Designing a minibinder against a GreA/GreB family elongation factor

The target was a GreA/GreB family elongation factor from Phenylobacterium.

Target sequence: MSLRSHQLRKPPVYVTDIDYERLSRFAASGDTLGARLLGDELARATVLTEKALRRPVVRLYSVVEFADLMTGRTRTVQIVPPDEADIDRNRLSVLSPVGASLIGLPAGESMGLRTEDGRIHVLRVISVEPAREPA

Starting binder sequence: HEISLAEGFKIAYDAILASKELLNVDLITKKGDETLKFFVHQAEPTKFEIYVIGDDSESVDTSLEDLEEVFDELAEQFKEYLVTKVIIKPVQ

Here is the predicted structure of the unmutated complex.
């Protein structure tokens, strides 16, 4: 005999200490939905050193394949700083609602999102390629 | 017409048991001006992910064995929300 209580939870969010500082400046840059979402994720993030981070997670400059579970559609984008966004090259701002919701997620994790137009998405990270920053 | 969350979950549960296809079920709900979506994603025949999405997003994973119990618990936790629309589609 067992009684169980099922509890709602949020996916884990991991960021490096260096990324945390940079992402915090973006989150503080305004009061848009994306800035608020990014700030909320950072407030609950597990902050790790680069050496301690052993699994791929969505970071600045990550190439991310993700699915919308409600439609079955997939996209591949690179997550970039806001001033480097380029829709024609699939470079998605970290301050977009989608970009902010994906930051720090490992592959296999999902995040629900309501955009300002009222549309709801459930985004699942399928794969993350490691960041390749210019030297 | 609006129905209770418990009634909405019963519709979802009955559909899941009757279907040979994996289903996605959206329950669109409101409490006054506040809206929540309960998104039931059948990942496998016996594995379910239930997302509760408003200004914030949370979820619970469960099995077919526990699904009715989880629905009952969510219906009690969110009993003030009324279902305004039920959408059932095969997982794509």
């Amino acid at each position: 005999m067992s009684l169980r209580s099922h509890q709602l939870r949020k996916p884990p969010v991991y960021v490096t200490d260096i990324d945390y500082e940079r992402l915090s400046r973006f989150a503080a840059s305004g009061d848009t939905l994306g800035a608020r979402l990014l700030g909320d994720e950072l407030a609950r993030a597990t902050v790790l050193t680069e050496k301690a981070l052993r699994r791929p997670v969505v970071r600045l400059y990550s190439v991310v394949e993700f699915a919308d579970l409600m439609t079955g559609r997939t996209r591949t984008v690179q997550i970039v700083p806001p001033d480097e966004a380029d829709i024609d090259r699939n470079r998605l701002s970290v301050l977009s609602p989608v970009g902010a919701s994906l930051i720090g997620l490992p592959a296999g994790e999902s995040m629900g999102l309501r955009t300002e137009d009222g549309r709801i998405h459930v985004l699942r990270v399928i794969s993350v390629e490691p960041a390749r920053e210019p030297a | 017409h609006e129905i209770s969350l418990a009634e909405g979950f019963k519709i979802a549960y009955d559909a899941i048991l009757a279907s040979k296809e994996l289903l996605n079920v959206d329950l669109i709900t409101k409490k006054g001006d506040e809206t929540l979506k309960f998104f039931v994603h059948q990942a496998e025949p016996t594995k379910f992910e239930i997302y509760v999405i408003g200004d914030d997003s949370e979820s619970v994973d469960t099995s077919l064995e526990d699904l009715e119990e989880v629905f009952d618990e969510l219906a009690e936790q969110f009993k003030e929300y009324l279902v305004t629309k039920v959408i059932i589609k095969p997982v794509q």

All structures and binding outcomes here were predicted by computer modelling of the interface, not measured.

The first design changed S to N at position 57 and V to A at position 70, and predicted binding was weaker. N57 kept the serine's hydrogen bond to the backbone of target G112 and added packing against target M111, while A70 still met target H6. Alanine may have covered the histidine less well, but either replacement could have been responsible. The starting binder remained the running best.

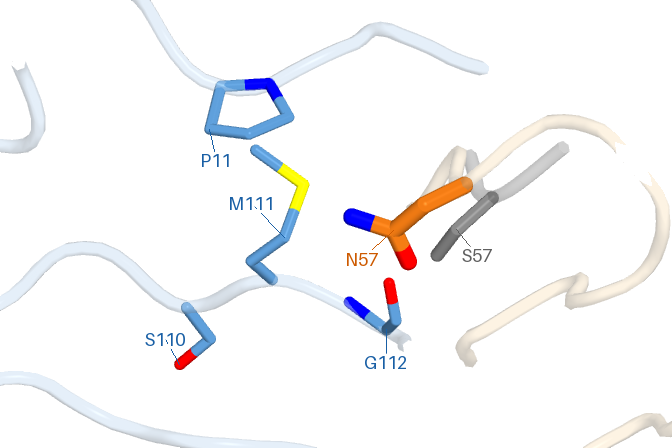
S to N at binder position 57, with the old side chain gray, the new one orange, and target P11, S110, M111 and G112 blue. Only one of the repeated predictions is pictured each time, with dashes for its possible hydrogen bonds; the text follows the consensus of the predictions, so the two can differ.

Combining D to F at position 26 with E to I at position 58 was predicted to weaken binding greatly. Binder D26 had only grazed target M70, whereas E58, on the fourth strand, had lain against target L8, R9 and K10. A long acidic side chain plausibly suited that basic stretch, but the new complex could not be modelled reliably.

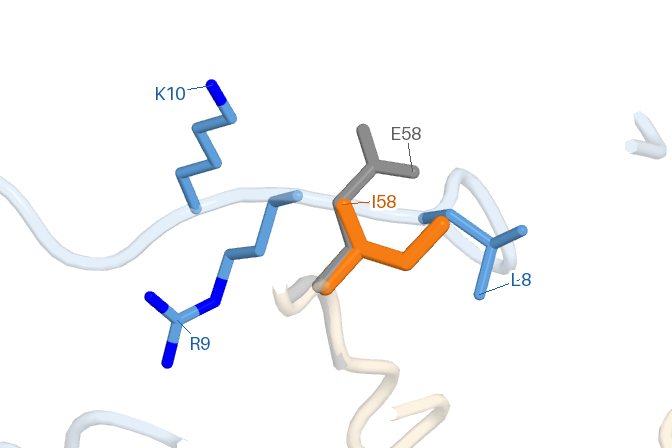
E to I at binder position 58, with target L8, R9 and K10.

F to S at position 39 plus Q to H at position 92 was computed to be highly unfavorable. F39, on the binder's second strand, had rested on target L69, M70 and V122, while the terminal Q92 hardly reached target T71. No dependable binding arrangement emerged, probably because a small polar serine could not cover that hydrophobic patch.

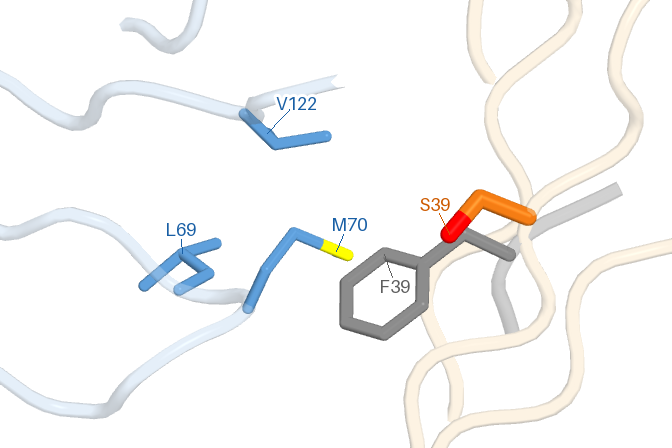
F to S at binder position 39, with target L69, M70 and V122.

With E to Y at position 49 and S to Q at position 57, predicted binding was much weaker. Binder Q57 preserved the contacts with target G112. Y49, however, offered no stable contact in place of the glutamate's salt bridge to target R124, and binder Y51 lost its hydrogen bond to the same arginine. Giving up those interactions seemed the likelier cost.

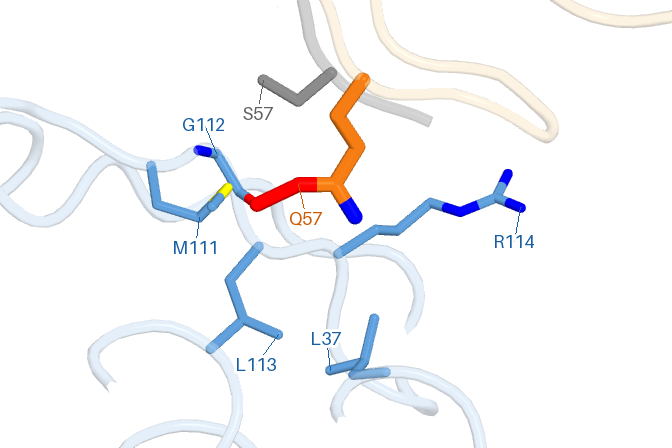
S to Q at binder position 57, with target M111, G112, L113 and R114.

F to L at position 39 came with E to R at position 73, and the pair was predicted to be very damaging. Binder L39 still reached target M70 and V122 but no longer L69. R73, on the binder's second helix, gained packing and a hydrogen bond with target H6. This suggested that even a hydrophobic substitute might lack the reach of the phenyl ring.

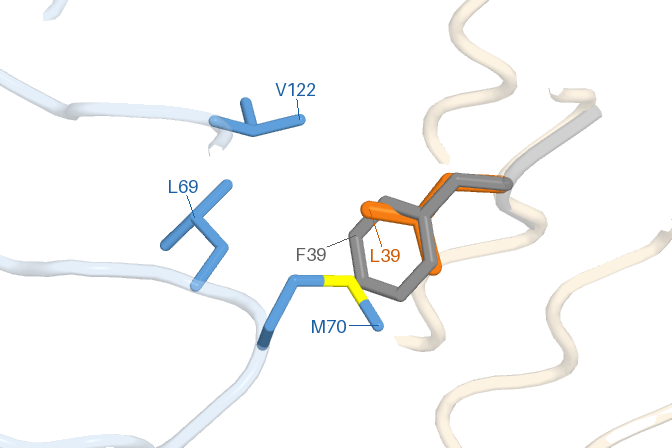
F to L at binder position 39, with target L69, M70 and V122.

Changing E to R at position 49 and Q to I at position 92 was predicted to weaken binding. The charge reversal traded a salt bridge with target R124 for one with target E109, and put a positive charge near target R9, where repulsion was plausible. Binder Y51 again lost its hydrogen bond to target R124, while binder I92 stayed at the fringe.

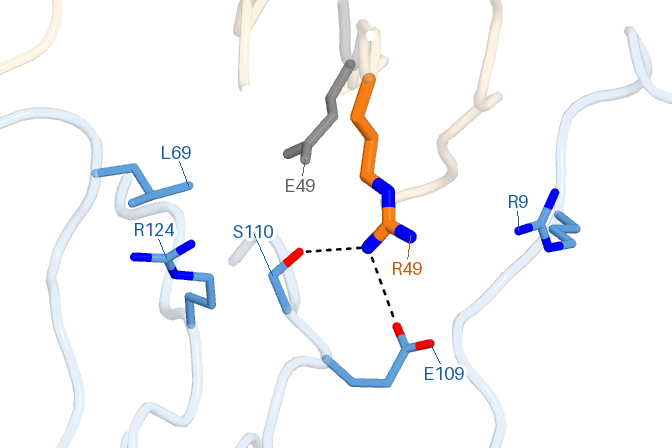
E to R at binder position 49, with target R9, E109 and R124.

Changing I to L at position 53 and T to S at position 62 was predicted to strengthen binding. On the binder's third strand, I53 had met target G112 and I120, whereas L53 met I120 and V122. Leucine's different branching may have suited those hydrophobic side chains. Binder S62 made no lasting target contact, although an indirect contribution remained possible. Both replacements were carried forward as the running best.

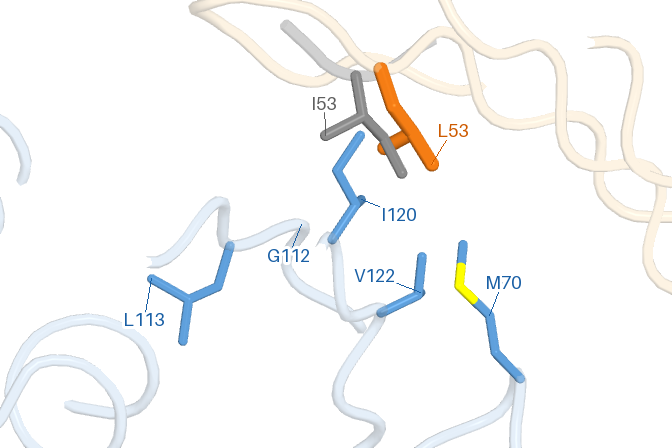
I to L at binder position 53, with target G112, I120 and V122.

Predicted binding was far weaker after V to S at position 70 and L to F at position 74, both on the second helix. Binder F74 still lay against target L8, as the leucine had, but S70 left target H6, and so did binder V60. Lost nonpolar cover for the histidine, a poor fit of the larger ring, or both could explain the result.

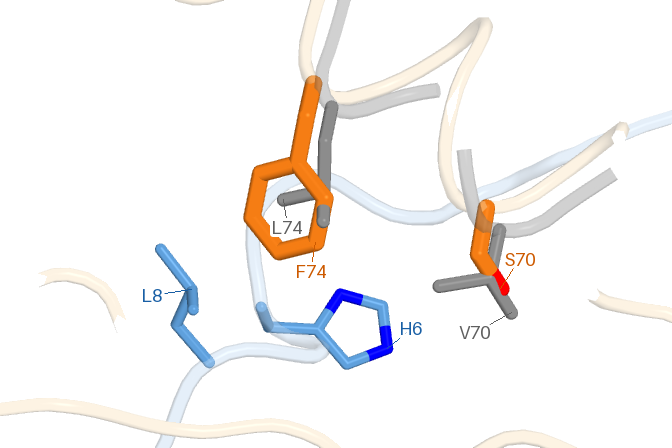
L to F at binder position 74 and V to S at 70, with target H6 and L8.

At the same sites, V to Y at position 70 and L to I at position 74 were computed to be unfavorable. Binder Y70 only brushed target Q7 instead of resting on H6, and binder I74 scarcely reached target L8. Binder V60 again lost its packing with target H6. Side-chain shape appeared to matter along this target loop, beyond hydrophobicity alone.

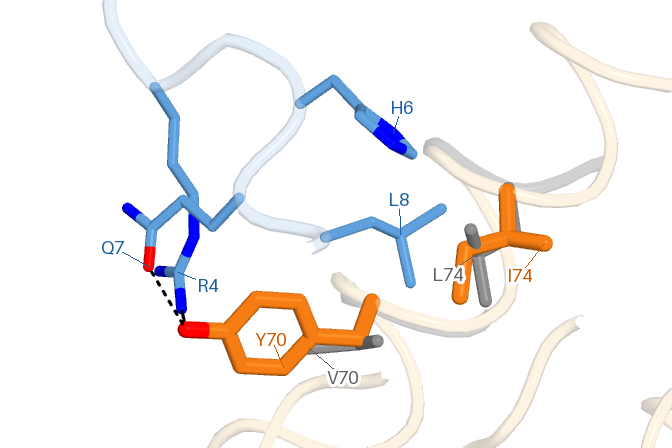
V to Y at binder position 70 and L to I at 74, with target H6, Q7 and L8.

K to Q at position 37 with E to D at position 49 left predicted binding about the same. Binder Q37 leaned on target I120 as the lysine had, and the shorter D49 kept the salt bridge to target R124, consistent with charge mattering more than length there. Binder E69 also gained a salt bridge to target R4. The running best did not change.

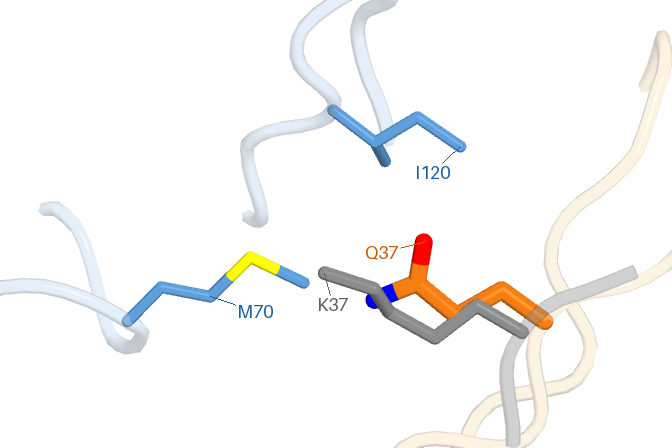
K to Q at binder position 37, with target M70 and I120.

A design with S to A at position 57 and Q to E at position 77 had weaker predicted binding. Binder A57 still sat against target G112 but had no hydroxyl to bond with its backbone. Binder E77 formed a new salt bridge with target R4, which apparently did not make up for that loss.

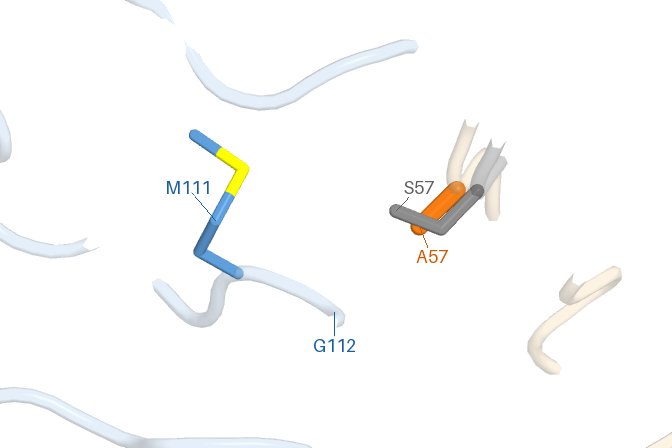
S to A at binder position 57, with target M111 and G112.

D to N at position 66 together with L to F at position 74 was predicted to be damaging. In the running best, D66 had formed a salt bridge with target R4, whereas neutral N66 merely grazed target H6. Binder F74 stayed on target L8, but binder V60 lost its packing against target Q7 and L8. Both the missing charge and crowding by the ring were plausible causes.

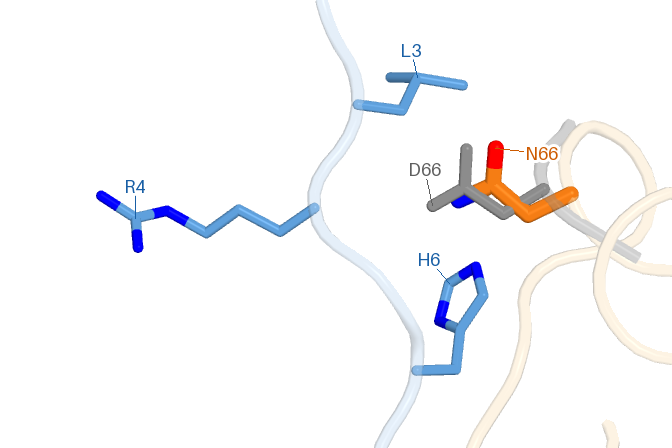
D to N at binder position 66, with target L3, R4 and H6.

K to V at position 37 and E to Y at position 69 were predicted to weaken binding sharply. Binder K37 had lain along target I120, and binder E69 had made only glancing contact with target H6. The altered binder could not be placed with confidence, and those modest earlier contacts did not explain so large a drop.

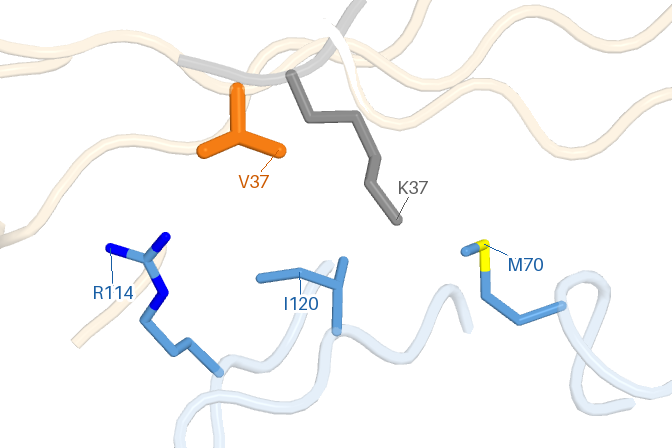
K to V at binder position 37, with target M70, R114 and I120.

For L to F at position 53 with D to N at position 61, the computed effect was strongly unfavorable. Binder F53 kept the leucine's contacts with target I120 and V122 and added G112, while position 61 remained at the edge of target R9. The contacts gave no clear explanation, though a rigid ring may have been too bulky against the target strands.

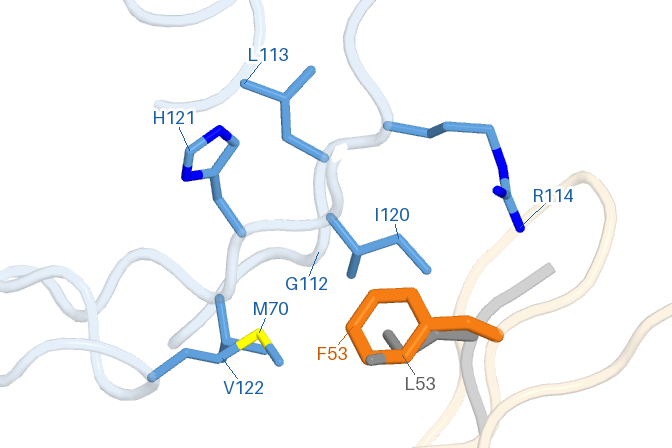
L to F at binder position 53, with target G112, I120 and V122.

For K to Q at position 37 with E to S at position 44, the computed effect was favorable. Binder Q37 retained the packing against target I120, and position 44 had no stable target contact before or after, so the contacts did not account for the gain. The earlier design containing Q37 had been neutral, but its other replacement differed, leaving neither change isolated. Q37 and S44 both joined the running best.

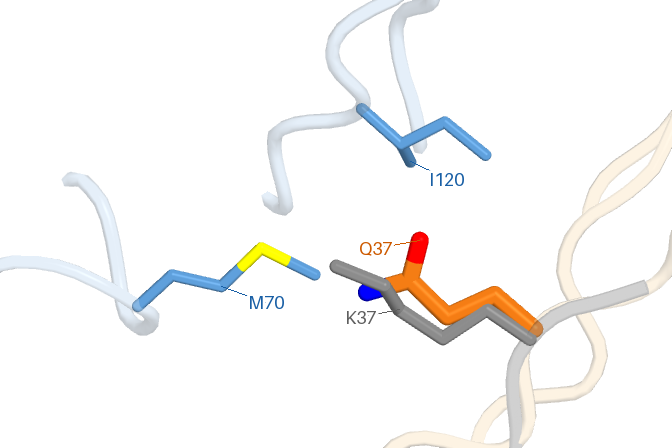
K to Q at binder position 37, shown beside target M70 and I120.

F to K at position 39 and E to L at position 58 made predicted binding much weaker. The design yielded no trustworthy complex. Lysine presumably suited the hydrophobic target L69, M70 and V122 poorly, while leucine removed a negative charge beside target R9 and K10. Either reading agreed with the earlier replacements at these positions.

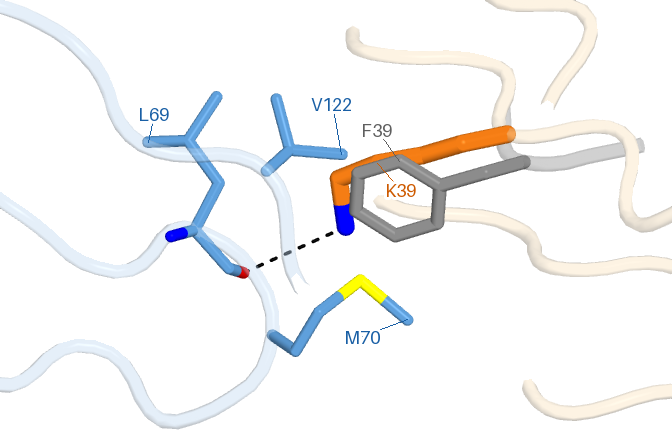
F to K at binder position 39, with target L69, M70 and V122.

D to L at position 26 and L to I at position 53 made predicted binding stronger. The restored I53 gave up target V122 but lay against G112, L113, R114 and I120. Binder T35 gained hydrogen bonds to target R114, and binder Q37 bonded to the backbone of target G118. Binder L26 only skimmed target M70 and I120, yet removing a charge beside them may have helped the strands settle together. Since the opposite replacement at 53 had also been part of a gain, any preference probably depended on context. This design became the running best.

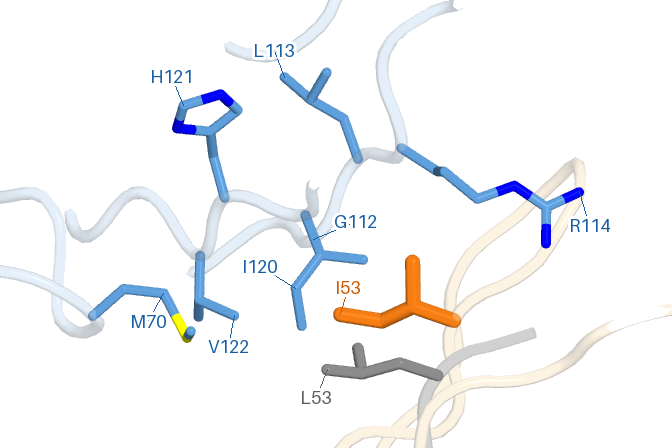
L to I at binder position 53, with target G112, L113, R114, I120 and V122.

L to D at position 36 with Q to Y at position 77 was predicted to weaken binding. Both binder positions had been marginal, and both gained partners: D36 formed a salt bridge with target R114, and Y77 met target L3. However, target R114 lost a hydrogen bond from binder T35 and packing from I53, and binder E58 came away from target R9. The new interactions may have displaced more useful ones.

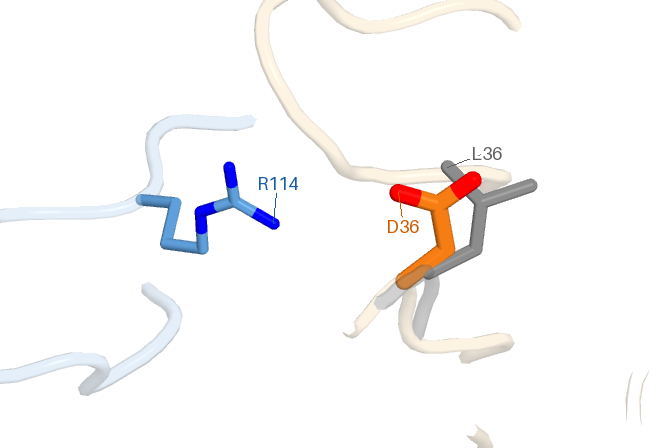
L to D at binder position 36, with target R114.

The best design overall came from the seventeenth round, and its predicted binding was far stronger than that of the starting binder, with a confidently modelled interface. It carried D to L at position 26, K to Q at position 37, E to S at position 44 and T to S at position 62, with position 53 back at isoleucine.

Final binder sequence: HEISLAEGFKIAYDAILASKELLNVLLITKKGDETLQFFVHQASPTKFEIYVIGDDSESVDSSLEDLEEVFDELAEQFKEYLVTKVIIKPVQ

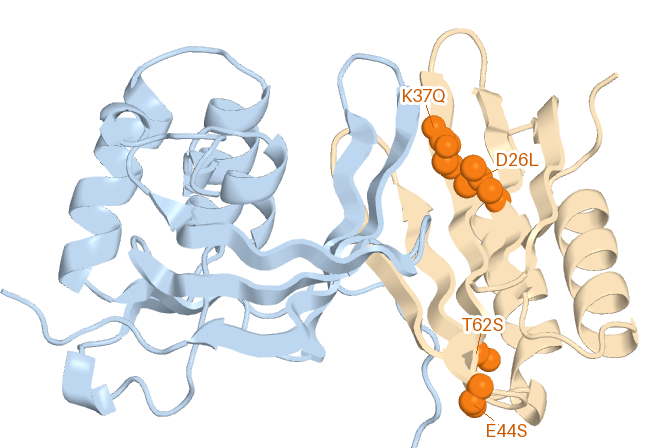
The whole final complex, with the target pale blue, the binder pale orange and side chains that differ from the start as orange spheres.

Because replacements came in pairs, the preferences at single positions remained inferences. The predictions favored a hydrophobic center, with aromatic binder F39 over target L69, M70 and V122, and isoleucine or leucine at binder position 53 against target I120. Binder Y51 also lay in this center but was never varied. Around it, they favored an acid at binder position 49 for target R124, serine at 57 for the backbone of target G112, and glutamate at 58 beside target R9 and K10. Binder T35 and Q37 supplied hydrogen bonds to target R114 and G118.

Along the target's N-terminal loop, where binder S59 paired with the backbone of target R9, the predictions favored keeping acidic binder D66 for target R4 and aliphatic binder V70 and L74 for target H6 and L8. They disfavored designs that removed the ring at binder position 39, added one at 53 or 74, dropped the negative charge at 49, 58 or 66, or gained a peripheral salt bridge at the expense of existing hydrogen bonds and packing.